Designing a minibinder for a Trm112p-like protein

This site on a Trm112p-like protein from Bacteroidota poses a mixed chemical problem. It consists largely of loops, where nonpolar side chains lie among backbone groups and charged residues, so a binder has to cover greasy surface without stranding polar atoms away from water. Every structure and every effect on binding described here is computed, not measured.

The target sequence is: MRMETIAKLCCPFDKEELDLTILSQDLSGNVLEGILHCKTCKRIYPIIKGIPIMSPDEYREKKYEQPMLDAFAERGKLLVRSK

The starting binder, 94 residues long, is: SNYIFDLPEKDAKKIAKHNKKPLKKMLKLIKEYLESDEPSEKKLEKAFRKEAKKIMKSPGGKEFKKVVDKLDKDDGDFILIFRFVQYLDKYMNQ

Predicted starting complex, target first:
């Protein structure tokens, strides 16, 4: 997903701006893996294979997503600390 | 603002009410893409736009088409059409 496209996303619940943590990109700068975080409602929306997962809770499989979200959050902490 | 979607809630409900099948198919296509060992964005977009054309011919289809056309002109990334489908999803099971 292109950075220009990411800048157009907002929280699907409260419409607030999202913070992006980039976990991987391709050589063209497209985000392949990342975390979108709403500081207002504390919701986290993963980017997986360049796709933002922002569907309502009914279509999200939290059991299968939660381990990946936890791993992404740990990687995000490491990136924030190095700055 | 509404996800860059300039669409009244009334129109969103109309589109979702009449198009549950193609909208559910579009959500399923994303799930299959994420689970695939050989994912193809090109195949995903092609299948996605096929379902979108069905919606454009339905009740509420003019309003749906206006949003899609604006997304294509402004960015051209079909992922924003998927975000629009995710937005419409909250009205499908009402």
């Amino acid at each position: 997903m292109r950075m220009e496209t990411i800048a157009k996303l907002c929280c699907p619940f409260d419409k607030e701006e999202l913070d992006l943590t980039i976990l991987s990109q391709d050589l063209s700068g497209n985000v392949l893996e990342g975390i979108l975080h709403c500081k207002t409602c504390k919701r986290i929306y993963p980017i997986i294979k360049g796709i933002p997962i922002m569907s309502p809770d009914e279509y999200r499989e939290k059991k299968y997503e939660q381990p990946m979200l936890d791993a992404f959050a740990e990687r995000g902490k490491l990136l924030v600390r190095s700055k | 603002s509404n996800y860059i979607f300039d669409l009244p809630e009334k129109d969103a409900k109309k589109i979702a009410k009449h198009n549950k099948k193609p909208l559910k198919k579009m959500l399923k296509l994303i799930k299959e893409y994420l689970e695939s060992d050989e994912p193809s964005e090109k195949k995903l977009e092609k299948a996605f736009r096929k379902e979108a054309k069905k919606i454009m011919k339905s009740p509420g289809g003019k309003e749906f088409k206006k949003v899609v056309d604006k997304l294509d002109k402004d960015d051209g990334d079909f992922i924003l059409i998927f975000r629009f489908v995710q937005y419409l999803d909250k009205y499908m099971n009402q």

The binder meets the target mainly through helices 1 and 4 and nearby loops. Each design is made from, and compared with, the best one so far, called the reference. All substitutions are in the binder, and target residues are identified as such.

1. What happens with the loop substitutions Y3I and D75Y? Y3 grazes target C10, while D75 forms salt bridges with target R2 and K8 and hydrogen-bonds to target R2 and T5. The design ranks about the same, so the start remains the reference. Both new residues rest against target K8, and I3 adds a backbone hydrogen bond to it, perhaps offsetting the lost salt bridges.

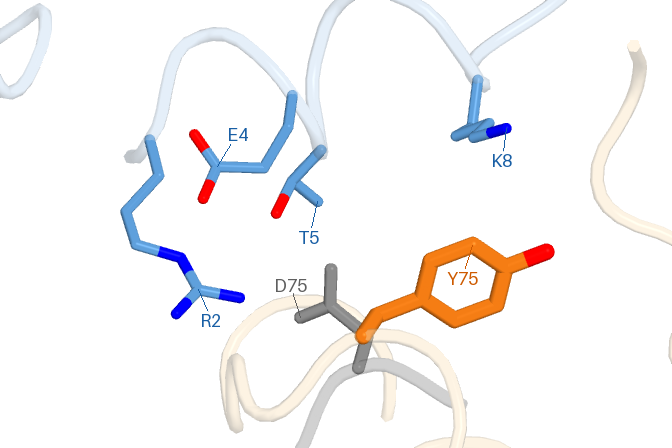
D75Y with target R2, E4, T5 and K8, showing the old side chain in gray, the new in orange and target residues in blue. Dashes in these pictures mark polar contacts in a single prediction; the text follows the consensus of the predictions, so the two can differ.

2. How does helix 1 respond to K24H and Y33P? K24 has no lasting target contact, whereas Y33 lies against target K49 and I51 and hydrogen-bonds to the former's backbone. Predicted binding is weaker, and the binder cannot be placed reliably. Proline removes the aromatic ring and may disrupt the helix, though neither substitution is tested alone.

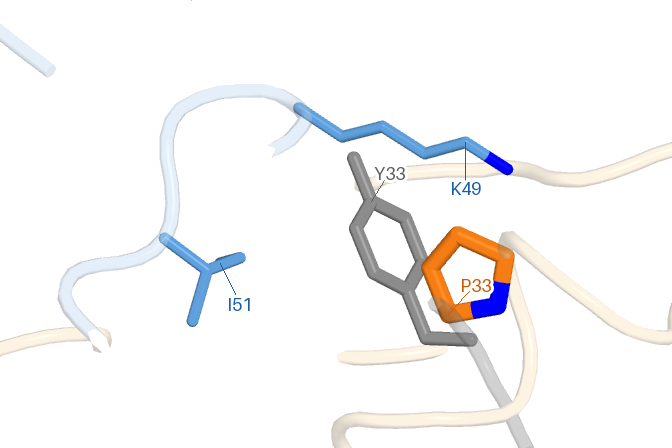
Y33P, laid onto the earlier design's pose, with target K49 and I51.

3. What does Y3N do in the N-terminal loop, where tyrosine just brushes target C10? The ranking hardly moves. N3 finds no steady partner, and contacts from D75 to target K8 and from D77 to target T5 slip. The tyrosine ring appears to contribute little here.

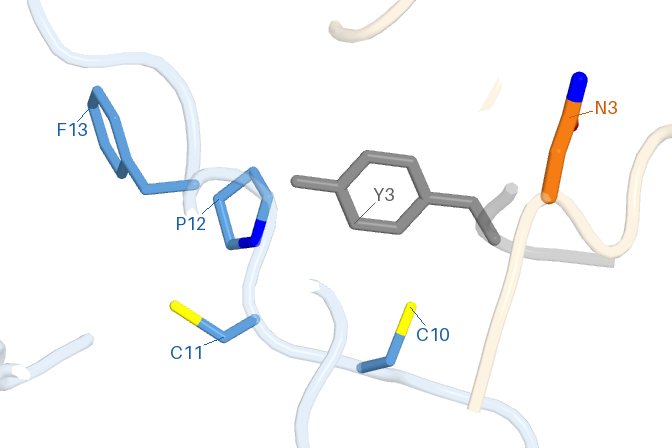
Y3N with target C10, C11, P12 and F13.

4. What follows from pairing K24M with Q86Y? K24 makes no consistent contact, while Q86, in helix 4, sits against target M54 and S55. This design ranks worse, and its binding arrangement is uncertain. Tyrosine may be too bulky at 86, but K24M could share the responsibility.

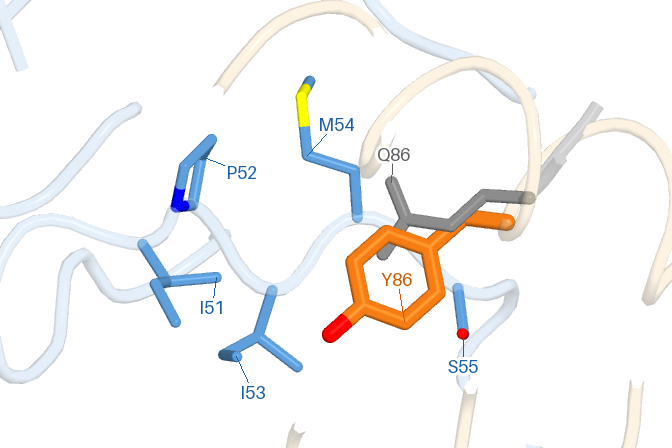
Q86Y with target I51, P52, I53, M54 and S55.

5. How do L27I and K31H fare in helix 1? L27 has no regular target partner, and K31 only skims target E61. The design is about level with the reference. I27 stays disengaged, H31 leans on target E61 and E35 hydrogen-bonds to target Y64, without evident benefit.

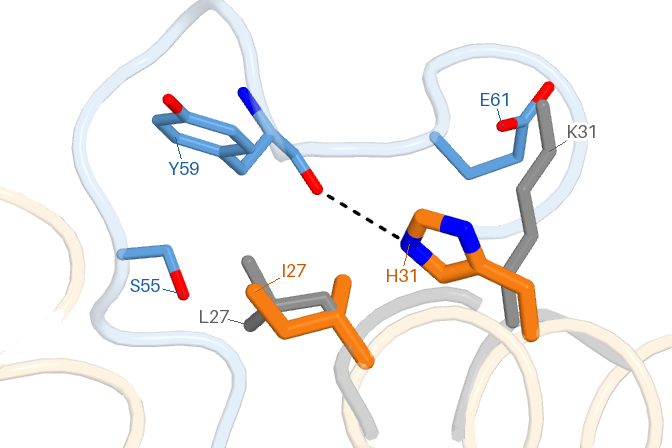
K31H and L27I with target S55, Y59 and E61.

6. What about L27Y with D75E? These replace the unengaged leucine and the aspartate that pairs with target R2 and K8. Predicted binding is essentially unchanged. Y27 hydrogen-bonds to target S55, while E75 keeps only the salt bridge to target K8, so gains and losses may cancel.

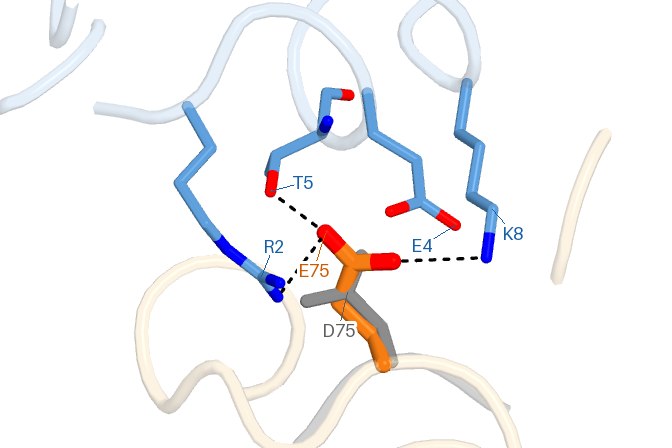
D75E with target R2, E4, T5 and K8.

7. What do R83I and D89M do in helix 4? R83 lies on target L9 and M54, and D89 scarcely reaches target Y59. The design ranks far better and becomes the reference. I83 nestles against target L9, P52 and M54, M89 meets target P56, and helix 1 gains contacts with target E61 and Y64. Removing charges from beside nonpolar surface probably helps, although the credit cannot be divided between the substitutions.

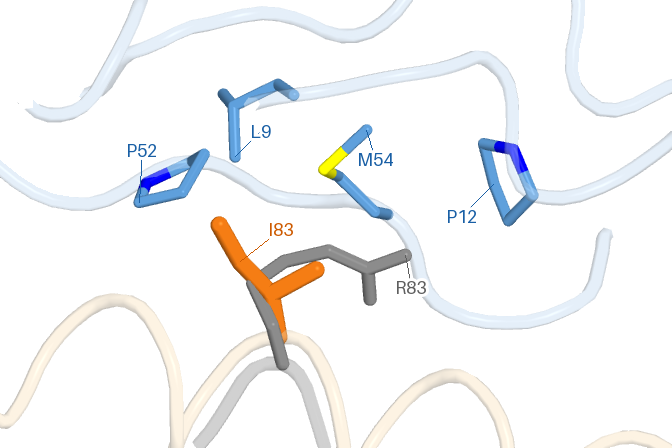
R83I with target L9, P12, P52 and M54.

8. How do I83M and M92F, in the same helix, compare? I83 touches target L9, P52 and M54, and M92 touches target Y59. The modelled interaction gets weaker. Both new side chains keep those partners, but N93 loses its hydrogen bond to target Y59. The longer methionine may fit less well at 83, or the ring at 92 may disturb its neighbor.

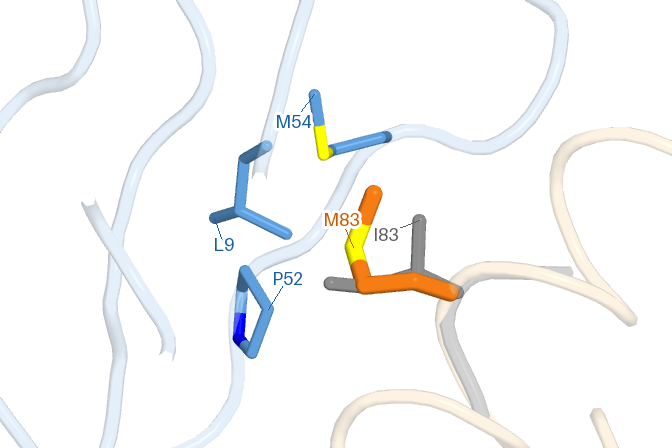
I83M with target L9, P52 and M54.

9. What is the effect of K31L, where the helix 1 lysine rests against target E61? The result is inferior by the score. Leucine still touches that glutamate, while D77 loses its contacts with target T5. A nonpolar side chain plausibly suits an acidic neighbor less well than lysine or the histidine tolerated earlier.

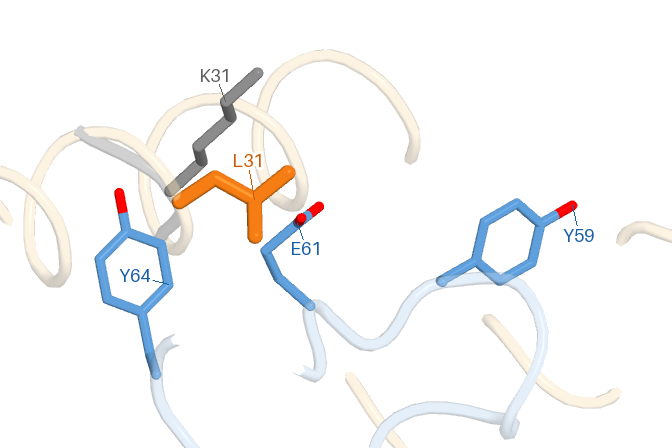
K31L with target Y59, E61 and Y64.

10. What comes of F82V and I83A in helix 4? F82 covers target I51 and P52, and I83 contacts target L9, P52 and M54. Predicted binding is stronger, and both substitutions enter the reference. V82 now only grazes target I51, A83 only grazes target L9 and M54, and Q86 loses a hydrogen bond to target S55. These contacts do not explain the gain, though smaller side chains might let the helix settle more comfortably.

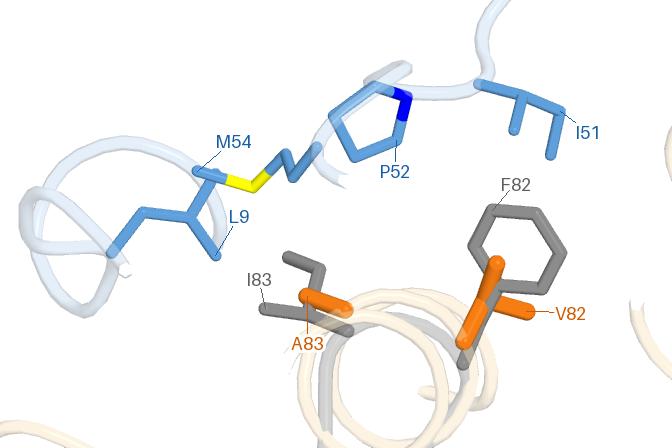
I83A and F82V with target L9, I51, P52 and M54.

11. How does the binder take D74Q and Q86N? Loop residue D74 brushes target K8, while Q86 hydrogen-bonds to the backbone of target P52, M54 and S55. The design ranks worse. Q74 remains peripheral, and N86 touches target M54 and S55 without those hydrogen bonds. Asparagine, one carbon shorter, probably cannot reach far enough to make them.

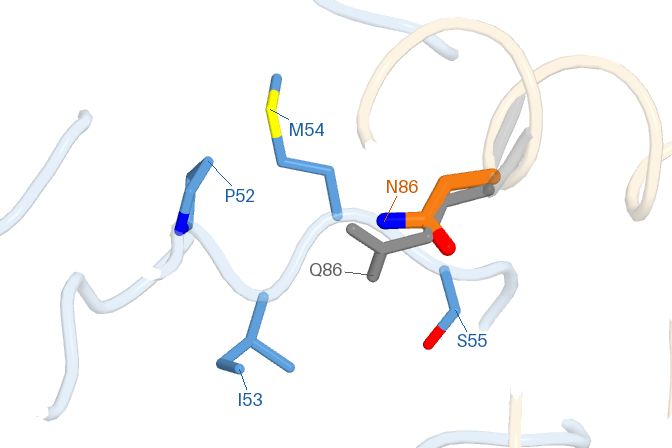
Q86N with target P52, I53, M54 and S55.

12. What if D75Y accompanies M92Y? D75 forms salt bridges with target R2 and K8, and M92 lies against target Y59. The score shows little difference, and the reference stands. Y75 rests on target K8, Y92 stays on target Y59, and M89 joins it there. A ring at 92 thus seems tolerable, which tentatively implicates I83M in design 8.

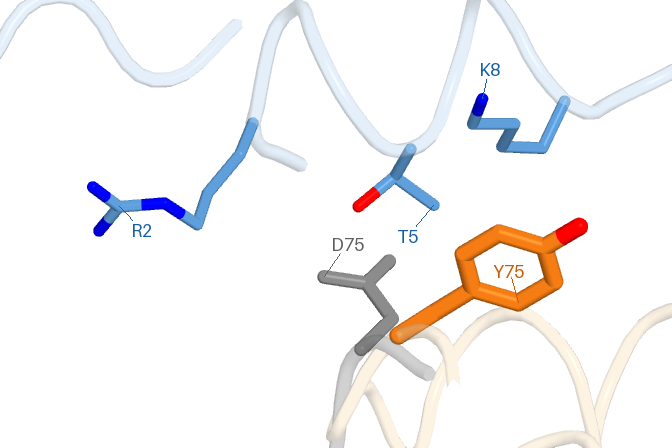
D75Y with target R2, T5 and K8.

13. What does L27H do, now that this helix 1 leucine contacts target Y59? The modelled interaction holds about steady. Histidine keeps the contact and M89 also reaches that tyrosine, but N93 loses its hydrogen bond there and D75 its salt bridge to target K8. Position 27 appears permissive.

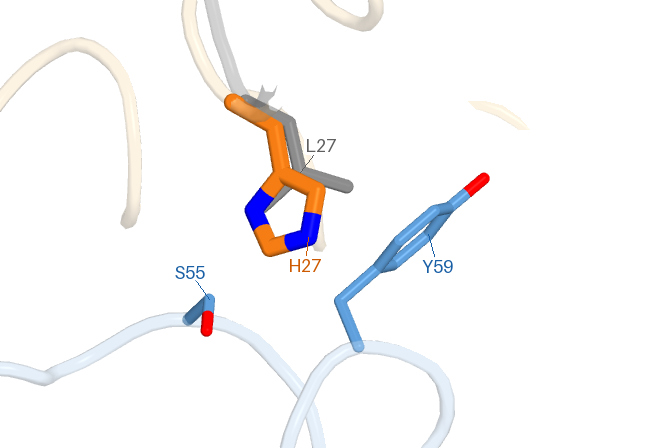
L27H with target S55 and Y59.

14. How does D75V fare in place of the loop aspartate paired with target R2 and K8? It ranks alongside the reference and is not kept. Valine touches target E4 and K8, with a backbone hydrogen bond to target R2, and N93 gains a hydrogen bond to target E58. The salt bridges seem dispensable, perhaps because water competes for those charges.

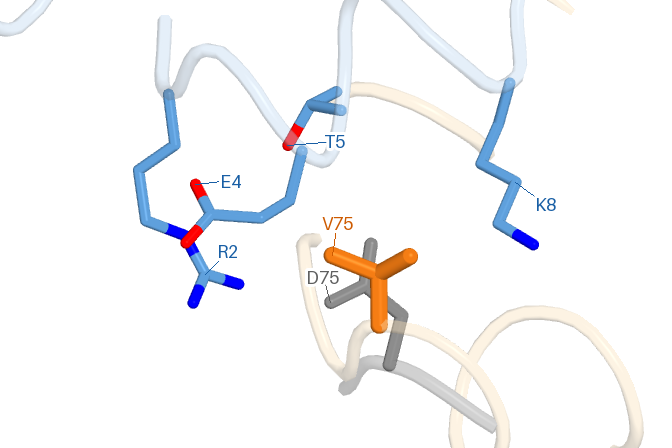
D75V with target R2, E4, T5 and K8.

15. What happens with L80G, where the helix 4 leucine sits against target T5 and K8? The design is superior by the score and becomes the reference. Glycine hardly meets target T5, and D75 loses its salt bridge to target K8, but I4 now lies against target K8 and F5 against target M54. Although glycine usually destabilizes helices, removing bulk may let the binder's N-terminal loop approach the target.

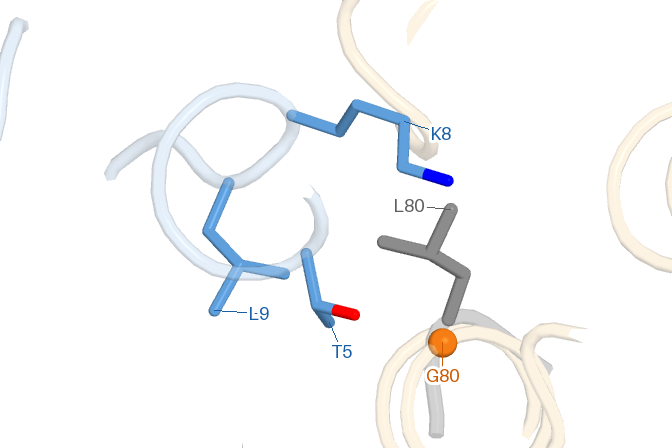
L80G with target T5, K8 and L9.

16. What does Q86Y do alone, replacing the glutamine that hydrogen-bonds to the backbone of target P52, M54 and S55? Predicted binding is weaker. Tyrosine lies against target I53, M54 and S55 but makes none of those bonds, while L27 parts from target Y59 and Y87 stops resting on target P12. A ring apparently cannot stand in for the well-placed amide.

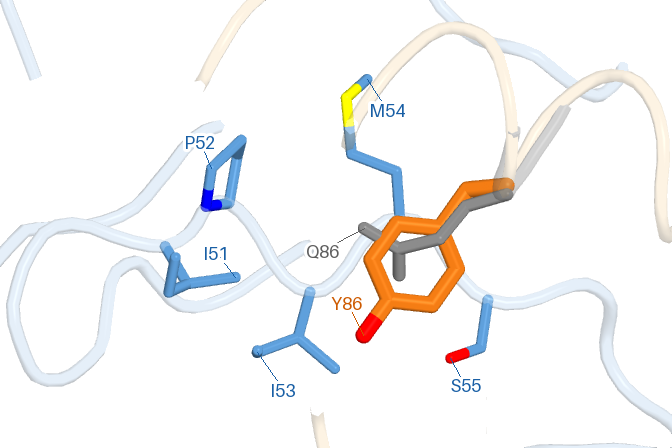
Q86Y alongside target I51, P52, I53, M54 and S55.

Design 15 is the best overall and ranks far better than the start, with a confidently predicted interface. It carries L80G, F82V, R83A and D89M.

Its sequence is: SNYIFDLPEKDAKKIAKHNKKPLKKMLKLIKEYLESDEPSEKKLEKAFRKEAKKIMKSPGGKEFKKVVDKLDKDDGDFIGIVAFVQYLMKYMNQ

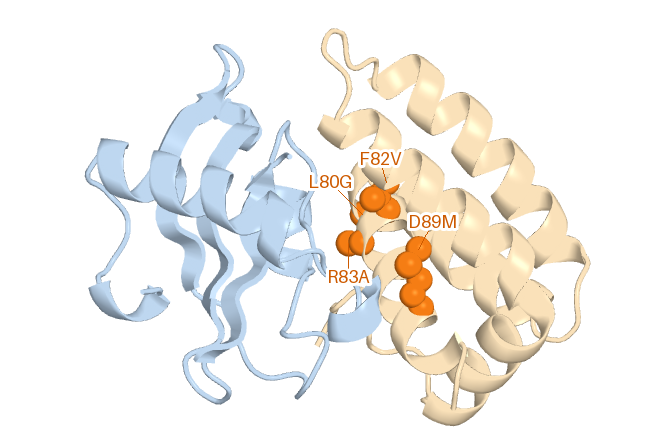
The whole final complex, with the target pale blue, the binder pale orange and side chains that differ from the start as orange spheres.

For this target, the predictions favor a helix 4 with small, uncharged residues at 80, 82 and 83, glutamine at 86 to hydrogen-bond to the target backbone, and methionine at 89 against target P56. Only the preferences at 80 and 86 are supported by single substitutions.

Around that helix, the modelled interface uses aromatic and nonpolar side chains: Y33 and L34 near target I48 and K49, Y3, I4 and F5 along the target stretch from K8 to K15, Y87 on target P12, and M92 on target Y59. K31 complements target E61, and D77 pairs with target R2 and K8. Binder positions 3, 27 and 75 tolerate varied side chains in the backgrounds tested.

The predictions disfavor shortening Q86 or making it aromatic, and placing leucine at 31. On the evidence of paired substitutions, they also argue against a long or charged residue at 83 and proline at 33.